# Nanobody substitutions against a putative zinc ribbon protein

The target is a putative zinc ribbon domain-containing protein.

Target sequence: MEEKYCQSCGMPMGKTDELYGTEKSGSKSKDYCLYCYESGQFTANVSMDEMIEICVPHMANADSGMTAEEARKMMQQFFPMLKRWQ

Starting nanobody, numbered sequentially rather than by an antibody scheme: EVQLVESGGGLVQAGGSLRLSCAASGFTVDSYLMGWYRQAPGKQRVVVASIFPLGITYYSNSVKGRFTISRDNAKNTVYLQMNSLKPEDTAVYYCAKDRIAPRPKPPEYRYYWGQGTQVTVSS

The predicted pose of the binder on its target:
């Protein structure tokens, strides 16, 4: 199974590399999005649960039809499978 | 080129069942967040069900227990089994790739969906 989403926050990465973060060398990360990873480092030193709370308001809005509680529950099931939180 | 083709919609009596299909090309359905959305006349498009790459599923409260999202990776197809249909389920149903995101979407962020399939539930 190919990894097509950020291994820290689950952001879908698309077909290009424009949403990928950067390594210290400046090359694009293979695993992490630009929101989570820059110059070879995670942009925030947070627990998995703290990352979930950061992401809730983006997942749960009028356009999605998803409540904050529903978004949180979904991410609690998904995030443990991401490389960063293993 | 990404394409999503929905089928399986139609007219059905309340209490009936339908199975929607979403044939995908240009990507593999098991590598992305896939979802079914619906839009009733004059309403915003809202999520109905989602399936993540590792098989975790989500359902909106209005369909939980009645609808099941699934996929067949060999056919590169996502399904929505709809049981116990109600008149309020009447809408155009869309299959979508990458519709919801845990981070701010860039202004030019694109997500893909099909042309939609009409589901009409009569009393």
């Amino acid at each position: 199974m190919e990894e097509k989403y950020c291994q820290s926050c689950g952001m879908p990465m698309g077909k290009t590399d424009e949403l990928y973060g950067t390594e210290k060398s400046g090359s694009k990360s293979k695993d992490y999005c630009l929101y989570c990873y820059e110059s070879g480092q995670f942009t925030a030193n947070v627990s998995m649960d703290e990352m979930i709370e950061i992401c809730v308001p983006h997942m749960a809005n009028a356009d999605s039809g998803m409540t904050a509680e529903e978004a949180r529950k979904m991410m609690q099931q998904f995030f443990p499978m991401l490389k960063r939180w293993q | 080129e990404v394409q999503l083709v929905e089928s399986g919609g139609g007219l059905v009596q309340a209490g009936g069942s339908l199975r929607l299909s979403c044939a995908a090309s240009g990507f593999t359905v098991d590598s992305y967040l896939m979802g079914w959305y619906r839009q009733a006349p004059g309403k915003q498009r809202v999520v109905v069900a989602s399936i993540f790459p590792l098989g975790i599923t989500y359902y909106s409260n209005s369909v939980k227990g009645r609808f099941t999202i699934s996929r067949d990776n060999a056919k590169n197809t996502v399904y929505l089994q709809m049981n116990s249909l109600k008149p309020e389920d009447t809408a155009v149903y869309y299959c979508a790739k990458d519709r919801i995101a845990p981070r701010p979407k860039p202004p030019e962020y694109r997500y893909y969906w099909g042309q939609g399939t009409q589901v009409t539930v009569s009393s």

Nothing here is measured: every structure and every effect on binding comes from a prediction model.

## CDR2 and CDR3 against the target's helices and loops

Binder Ile56, in CDR2, rests against target Gln77, Phe78 and Met81. Does Ile56Val make the binder less sticky? No, it is predicted to become stickier, and this variant becomes the baseline for the next step. Valine keeps the same partners, so the contacts alone do not explain the gain.

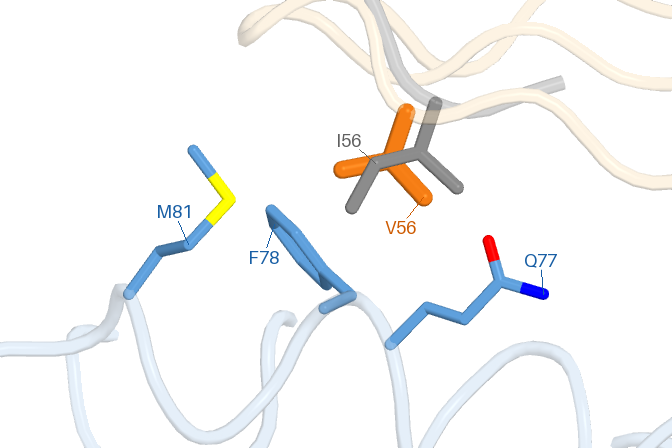
Ile56Val, with the old side chain in gray, the new one in orange, and target Gln77, Phe78 and Met81 in blue. Throughout, dashed lines are the polar contacts of just the one model drawn; the text follows the consensus of the predictions, so the two can differ.

In CDR3, binder Arg103 lies against target Cys9, Met11 and Tyr35. Does Arg103Trp enhance affinity over the baseline? No, predicted affinity is greatly diminished, and arginine stays. The model finds no reliable placement for the variant, perhaps because a rigid indole cannot follow the path of a flexible arginine.

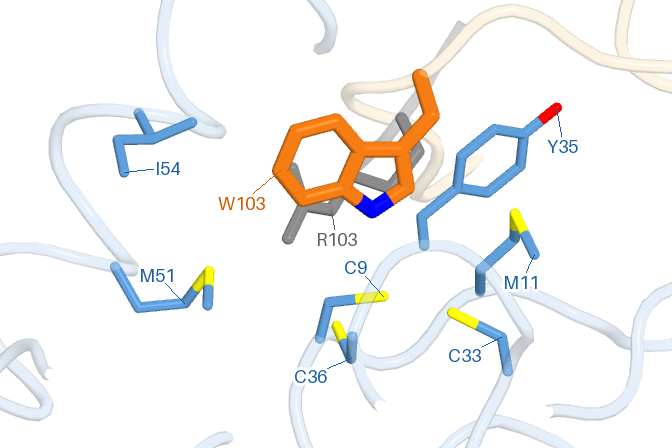
Arg103Trp, with target residues including Cys9, Met11 and Tyr35.

Binder Arg99 touches target Asp63 and hydrogen bonds to its backbone. Is Arg99Asn bad news for binding? In the prediction it is neither good nor bad, and the baseline stands. Asparagine finds no lasting partner, and binder Tyr32 loses its hydrogen bond to target Glu3, which suggests that these polar contacts add little here.

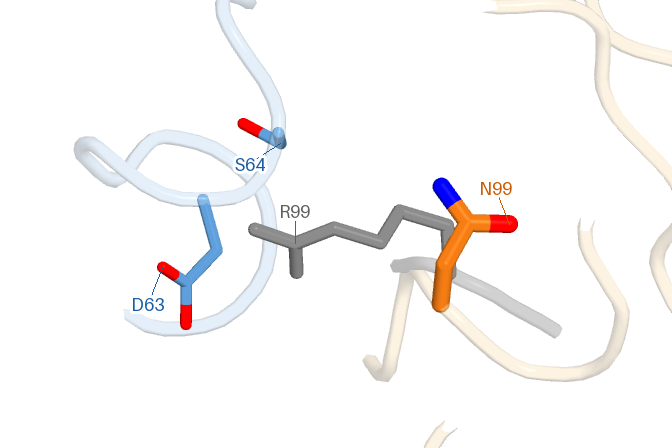
Arg99Asn beside target Asp63 and Ser64.

Binder Asp98 sits against target Pro12. Is Asp98Ile likely to hurt the interaction? No, it is expected to help, and it joins the baseline. The binder shifts, and Ile98 meets target Met59 and Met66. Binder Val47 gains a backbone hydrogen bond with target Gly65 and contact with Met74, while some contacts lapse, including that of binder Val56 with target Phe78. A hydrocarbon side chain probably suits the methionines better than a carboxylate would, though the shift itself may contribute.

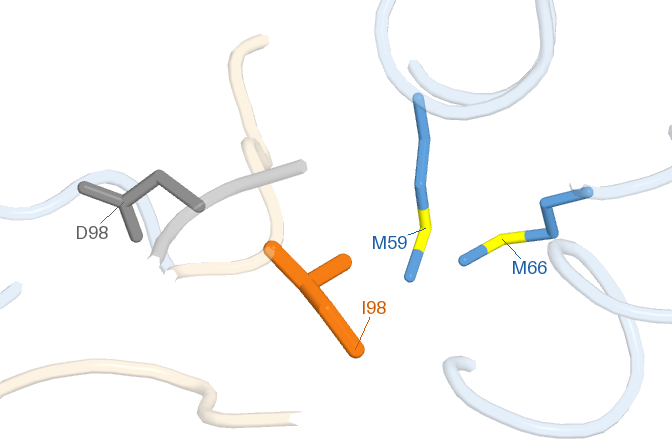
Asp98Ile with target Met59 and Met66, the old binder laid onto the new pose.

## CDR2 at target Met74 and Phe78

Binder Phe52 presses against target Met74 and Phe78. Which binds more strongly, Phe52Trp or the baseline? The baseline does, by a wide predicted margin, and is kept. Tryptophan retains those partners and also reaches target Met59 and Met75, but touching more need not mean fitting better. The larger ring may crowd the site.

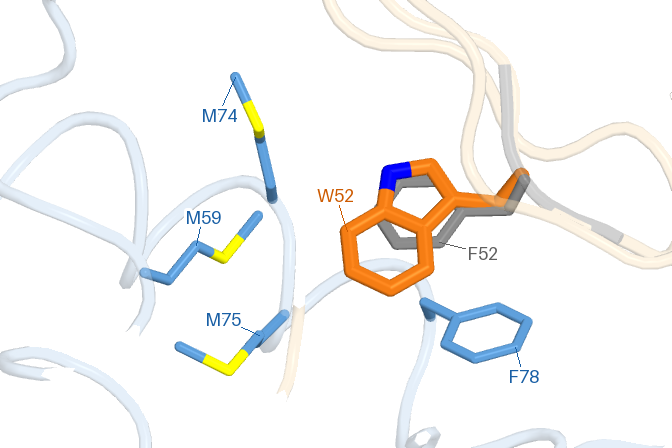
Phe52Trp among target Met59, Met74, Met75 and Phe78.

Phe52Tyr adds only a hydroxyl to the ring that meets target Met74 and Phe78. Does the binder become less sticky? Yes, it is predicted to be far less sticky, so phenylalanine remains. No trustworthy complex emerges. A plausible reason is the cost of burying a polar group among nonpolar side chains.

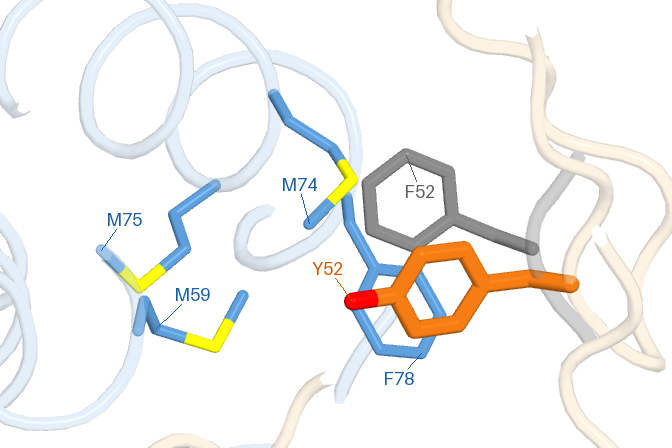
Phe52Tyr with target Met59, Met74, Met75 and Phe78.

Phe52Leu offers the same target residues a smaller, nonaromatic side chain. Is affinity enhanced? No, computed affinity is diminished, though less severely than with the larger rings, and the baseline holds. Leucine keeps target Phe78 but loses Met74, and binder Ile98 leaves target Met59. Contacts gained elsewhere apparently cannot make up for an underfilled site.

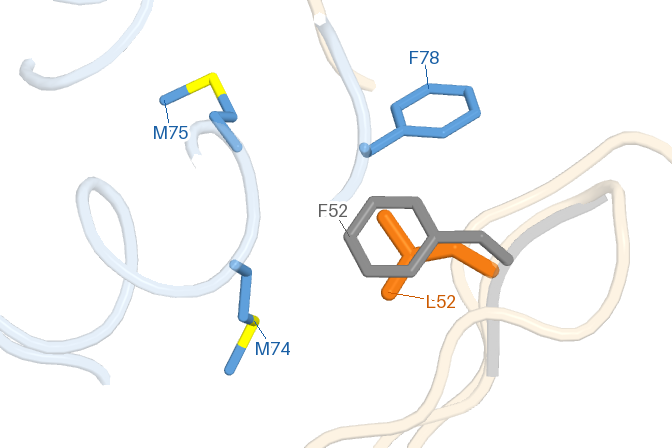
Phe52Leu with target Met74, Met75 and Phe78.

## The middle of CDR3

Binder Pro104 leans on target His58. Is Pro104Val bad news for binding? Yes, the prediction makes it very bad news, and proline is retained. The binder shifts, and valine meets target Met11 and Leu19 instead. Binder Thr28 and Ser31 lose their hydrogen bonds to target Glu3, although new contacts form, including a salt bridge from binder Arg99 to that glutamate. Proline may hold the loop in a shape that the wider interface depends on.

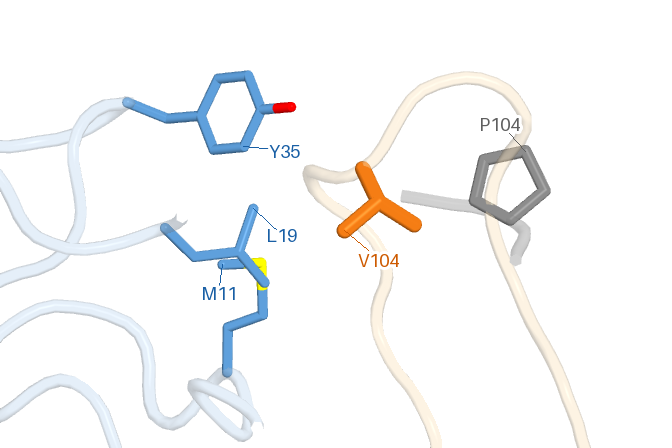
Pro104Val with target Met11, Leu19 and Tyr35, the old binder laid onto the new pose.

Binder Ile100 nestles against target Gly10, Met75 and Phe79. Is Ile100Gln likely to hurt the interaction? Yes, it is expected to hurt badly, and the substitution is dropped. The model cannot place this binder with confidence. An amide probably gives up its water here for little in return.

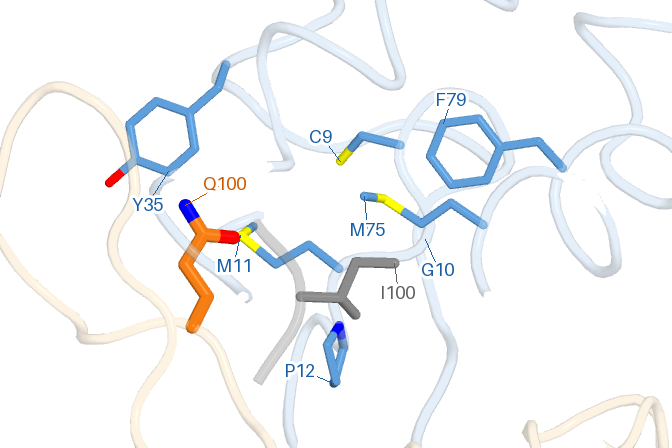
Ile100Gln laid onto the earlier design's pose, with target residues including Gly10, Met75 and Phe79.

## CDR1 and neighboring CDR2

Binder Leu33, in CDR1, only grazes target Met59. Which binds more strongly, Leu33Val or the baseline? The variant appears stronger in the model and becomes the new baseline. Valine has no persistent target contact, but binder Phe52 now reaches target Met59, and binder Ile100 reaches target Phe78. The shorter side chain may let these residues settle closer.

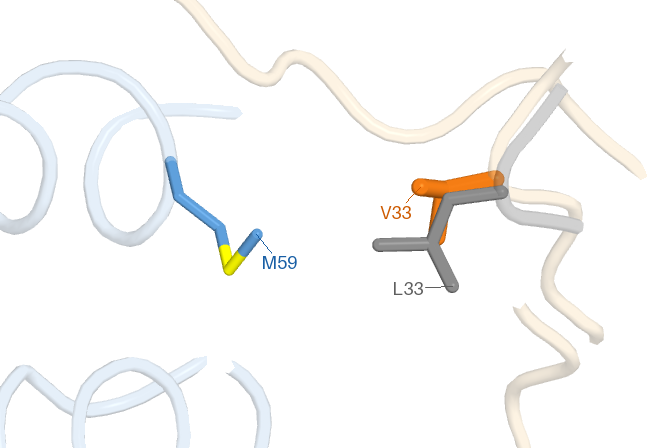
Leu33Val near target Met59.

In CDR2, binder Pro53 touches target Tyr5 and Phe78. Does Pro53Phe make the binder less sticky? Yes, much less sticky by prediction, so proline stays. Phenylalanine touches the same residues, and binder Tyr111 gains a hydrogen bond to the backbone of target Met59. However, binder Phe52 loses that methionine, and binder Thr28 loses its backbone hydrogen bond to target Glu3. Extra bulk or a looser backbone may disturb the fit.

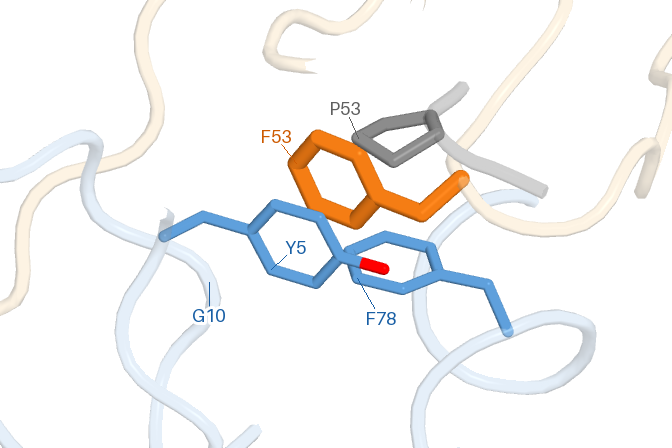
Pro53Phe with target Tyr5, Gly10 and Phe78.

Binder Tyr32 hydrogen bonds to target Glu3 and lies against both it and Pro12. Does Tyr32Trp enhance affinity? No, predicted affinity is comparable, and the baseline is unchanged. Tryptophan preserves a hydrogen bond to target Glu3 and the contact with Pro12, so either aromatic donor seems able to do the job.

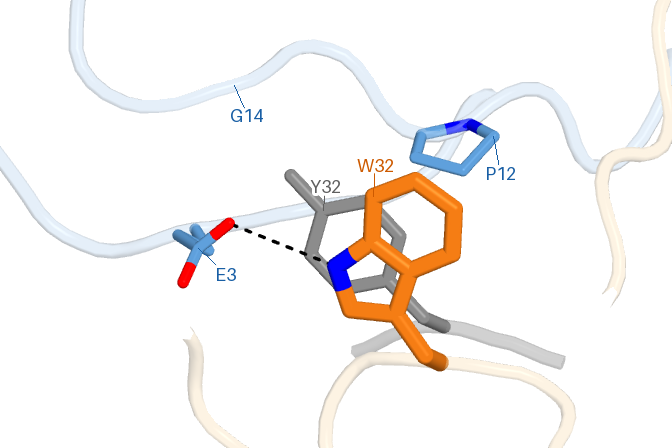
Tyr32Trp with target Glu3, Pro12 and Gly14.

## CDR3 and CDR2 on the methionine-rich surface

Binder Pro102 fits against target Cys9, Met11 and Tyr35. Is Pro102Leu bad news for binding? Yes, predicted binding falls sharply, and the substitution is set aside. No dependable arrangement of the complex is found. Leucine is also nonpolar, so its greater reach or the loss of the proline ring is the likelier problem.

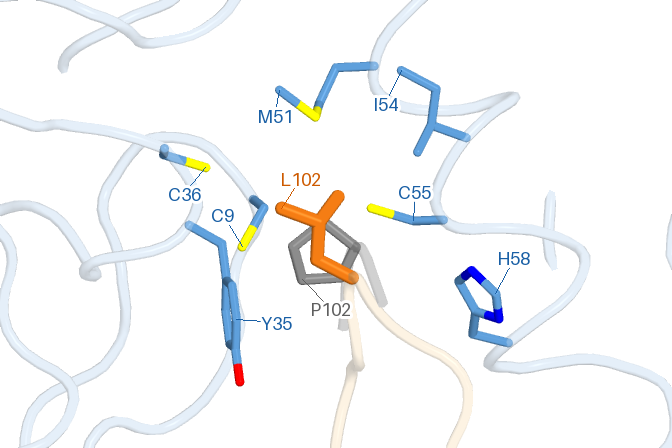
Pro102Leu with target residues including Cys9, Tyr35, Cys55 and His58.

Pro102Gly instead removes the side chain that meets target Cys9, Met11 and Tyr35. Is that likely to hurt the interaction? Yes, the expected harm is large, and proline again stays. The binder's placement is once more uncertain. With both a larger and a smaller residue faring poorly, proline's compact, rigid shape seems to be what matters.

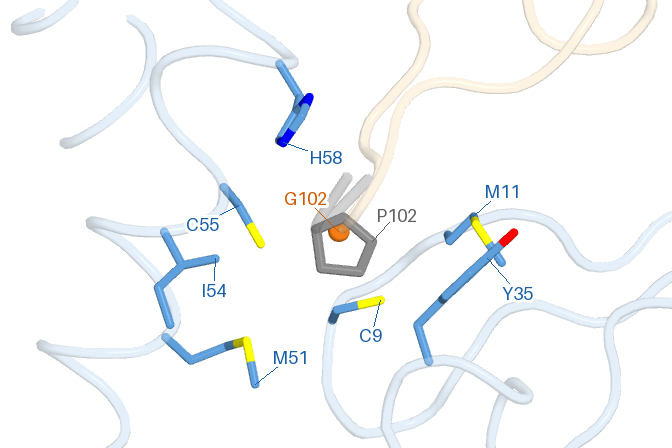
Pro102Gly with target residues including Cys9, Met11 and Tyr35.

In the current baseline, binder Arg99 only brushes target His58 and Met59. Which binds more strongly, Arg99Pro or the baseline? The variant is predicted to be far stronger and is carried forward. Proline also just skims those residues. Elsewhere, binder Tyr58 gains a hydrogen bond to target Glu70, binder Tyr37 meets target Gly65, and binder Val56 trades target Met81 for Phe78. Since asparagine made little difference on an earlier baseline, the gain may come from proline shaping CDR3 more than from removing a charge.

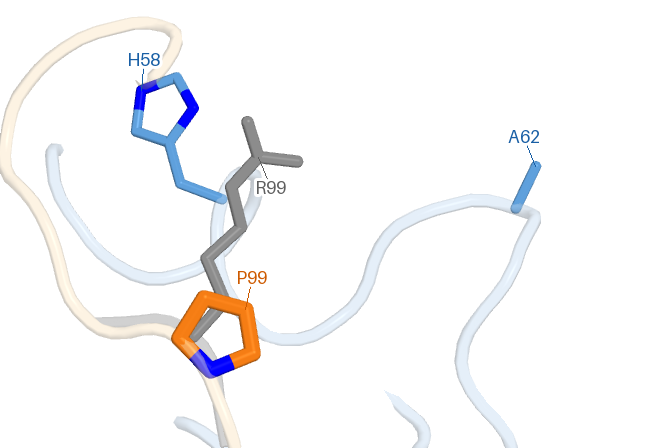
Arg99Pro near target His58 and Ala62.

Binder Ile100 now contacts target Gly10, Met59, Met75 and Phe78. Does Ile100Gly make the binder less sticky? Yes, it is modelled as far less sticky, and isoleucine is kept. The variant has no convincing bound position. Together with the glutamine result, this suggests that the site needs nonpolar bulk.

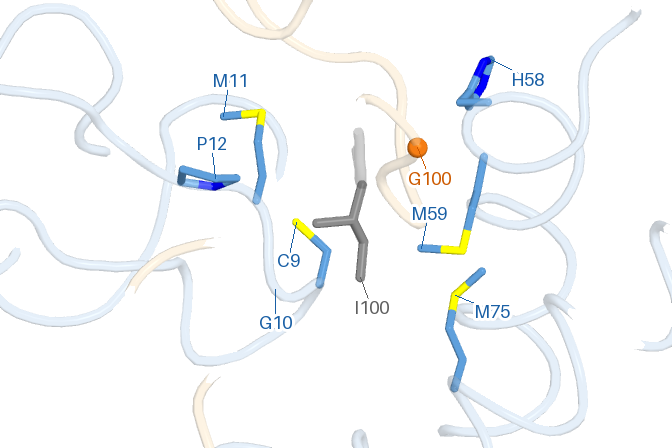
Ile100Gly laid onto the earlier design's pose, with target residues including Gly10, Met59 and Met75.

Binder Phe52 now lies against target Met59, Met74 and Phe78. Does Phe52Ile enhance affinity? No, computed affinity is greatly diminished, and the baseline stands. Isoleucine keeps target Met74 and Phe78 but misses Met59, while binder Tyr58 loses its hydrogen bond to target Glu70 and its contact with Met74. Taken together, the substitutions at this position suggest a preference for a flat, nonpolar ring of phenylalanine's size.

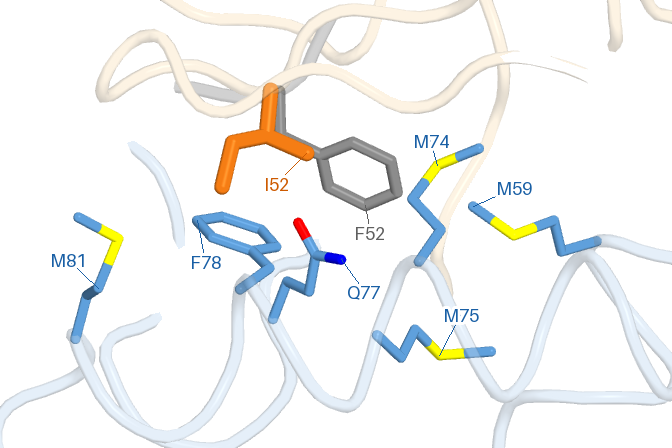
Phe52Ile with target residues including Met59, Met74 and Phe78.

## The interface as a whole

The best design carries Leu33Val, Ile56Val, Asp98Ile and Arg99Pro, and is predicted to bind far better than the starting nanobody.

Its sequence is: EVQLVESGGGLVQAGGSLRLSCAASGFTVDSYVMGWYRQAPGKQRVVVASIFPLGVTYYSNSVKGRFTISRDNAKNTVYLQMNSLKPEDTAVYYCAKIPIAPRPKPPEYRYYWGQGTQVTVSS

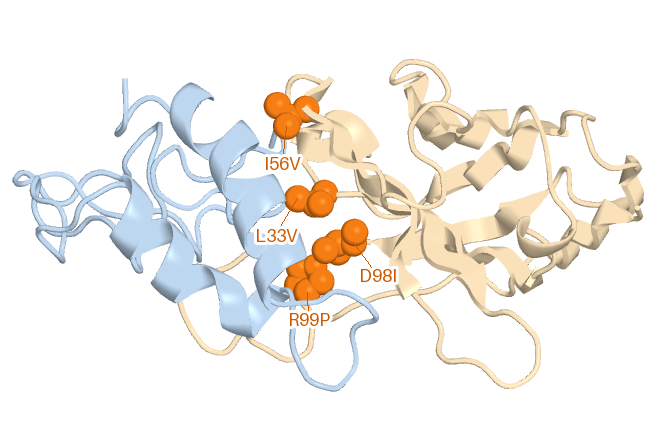
The whole final complex, with the target in pale blue, the binder in pale orange, and the side chains that differ from the start as orange spheres.

What does this target want from a binder? The predictions favor closely fitted nonpolar side chains on the target surface formed by Met59, Met66, Met74, Met75 and Phe78. On the binder, that means phenylalanine at 52, isoleucine at 98 and 100, and the smaller valine at 33 and 56. They also favor proline at binder positions 53, 99, 102 and 104, probably for loop shape as well as contact.

Around this core, the modelled hydrogen bonds run from CDR1 to target Glu3, from binder Tyr58 to target Glu70, and between the backbones of binder Val47 and target Gly65. Binder position 32 accepts either tyrosine or tryptophan. The predictions argue against added polarity or lost bulk at binder positions 52 and 100, against larger rings at 52, 53 and 103, and against replacing the prolines at 102 and 104.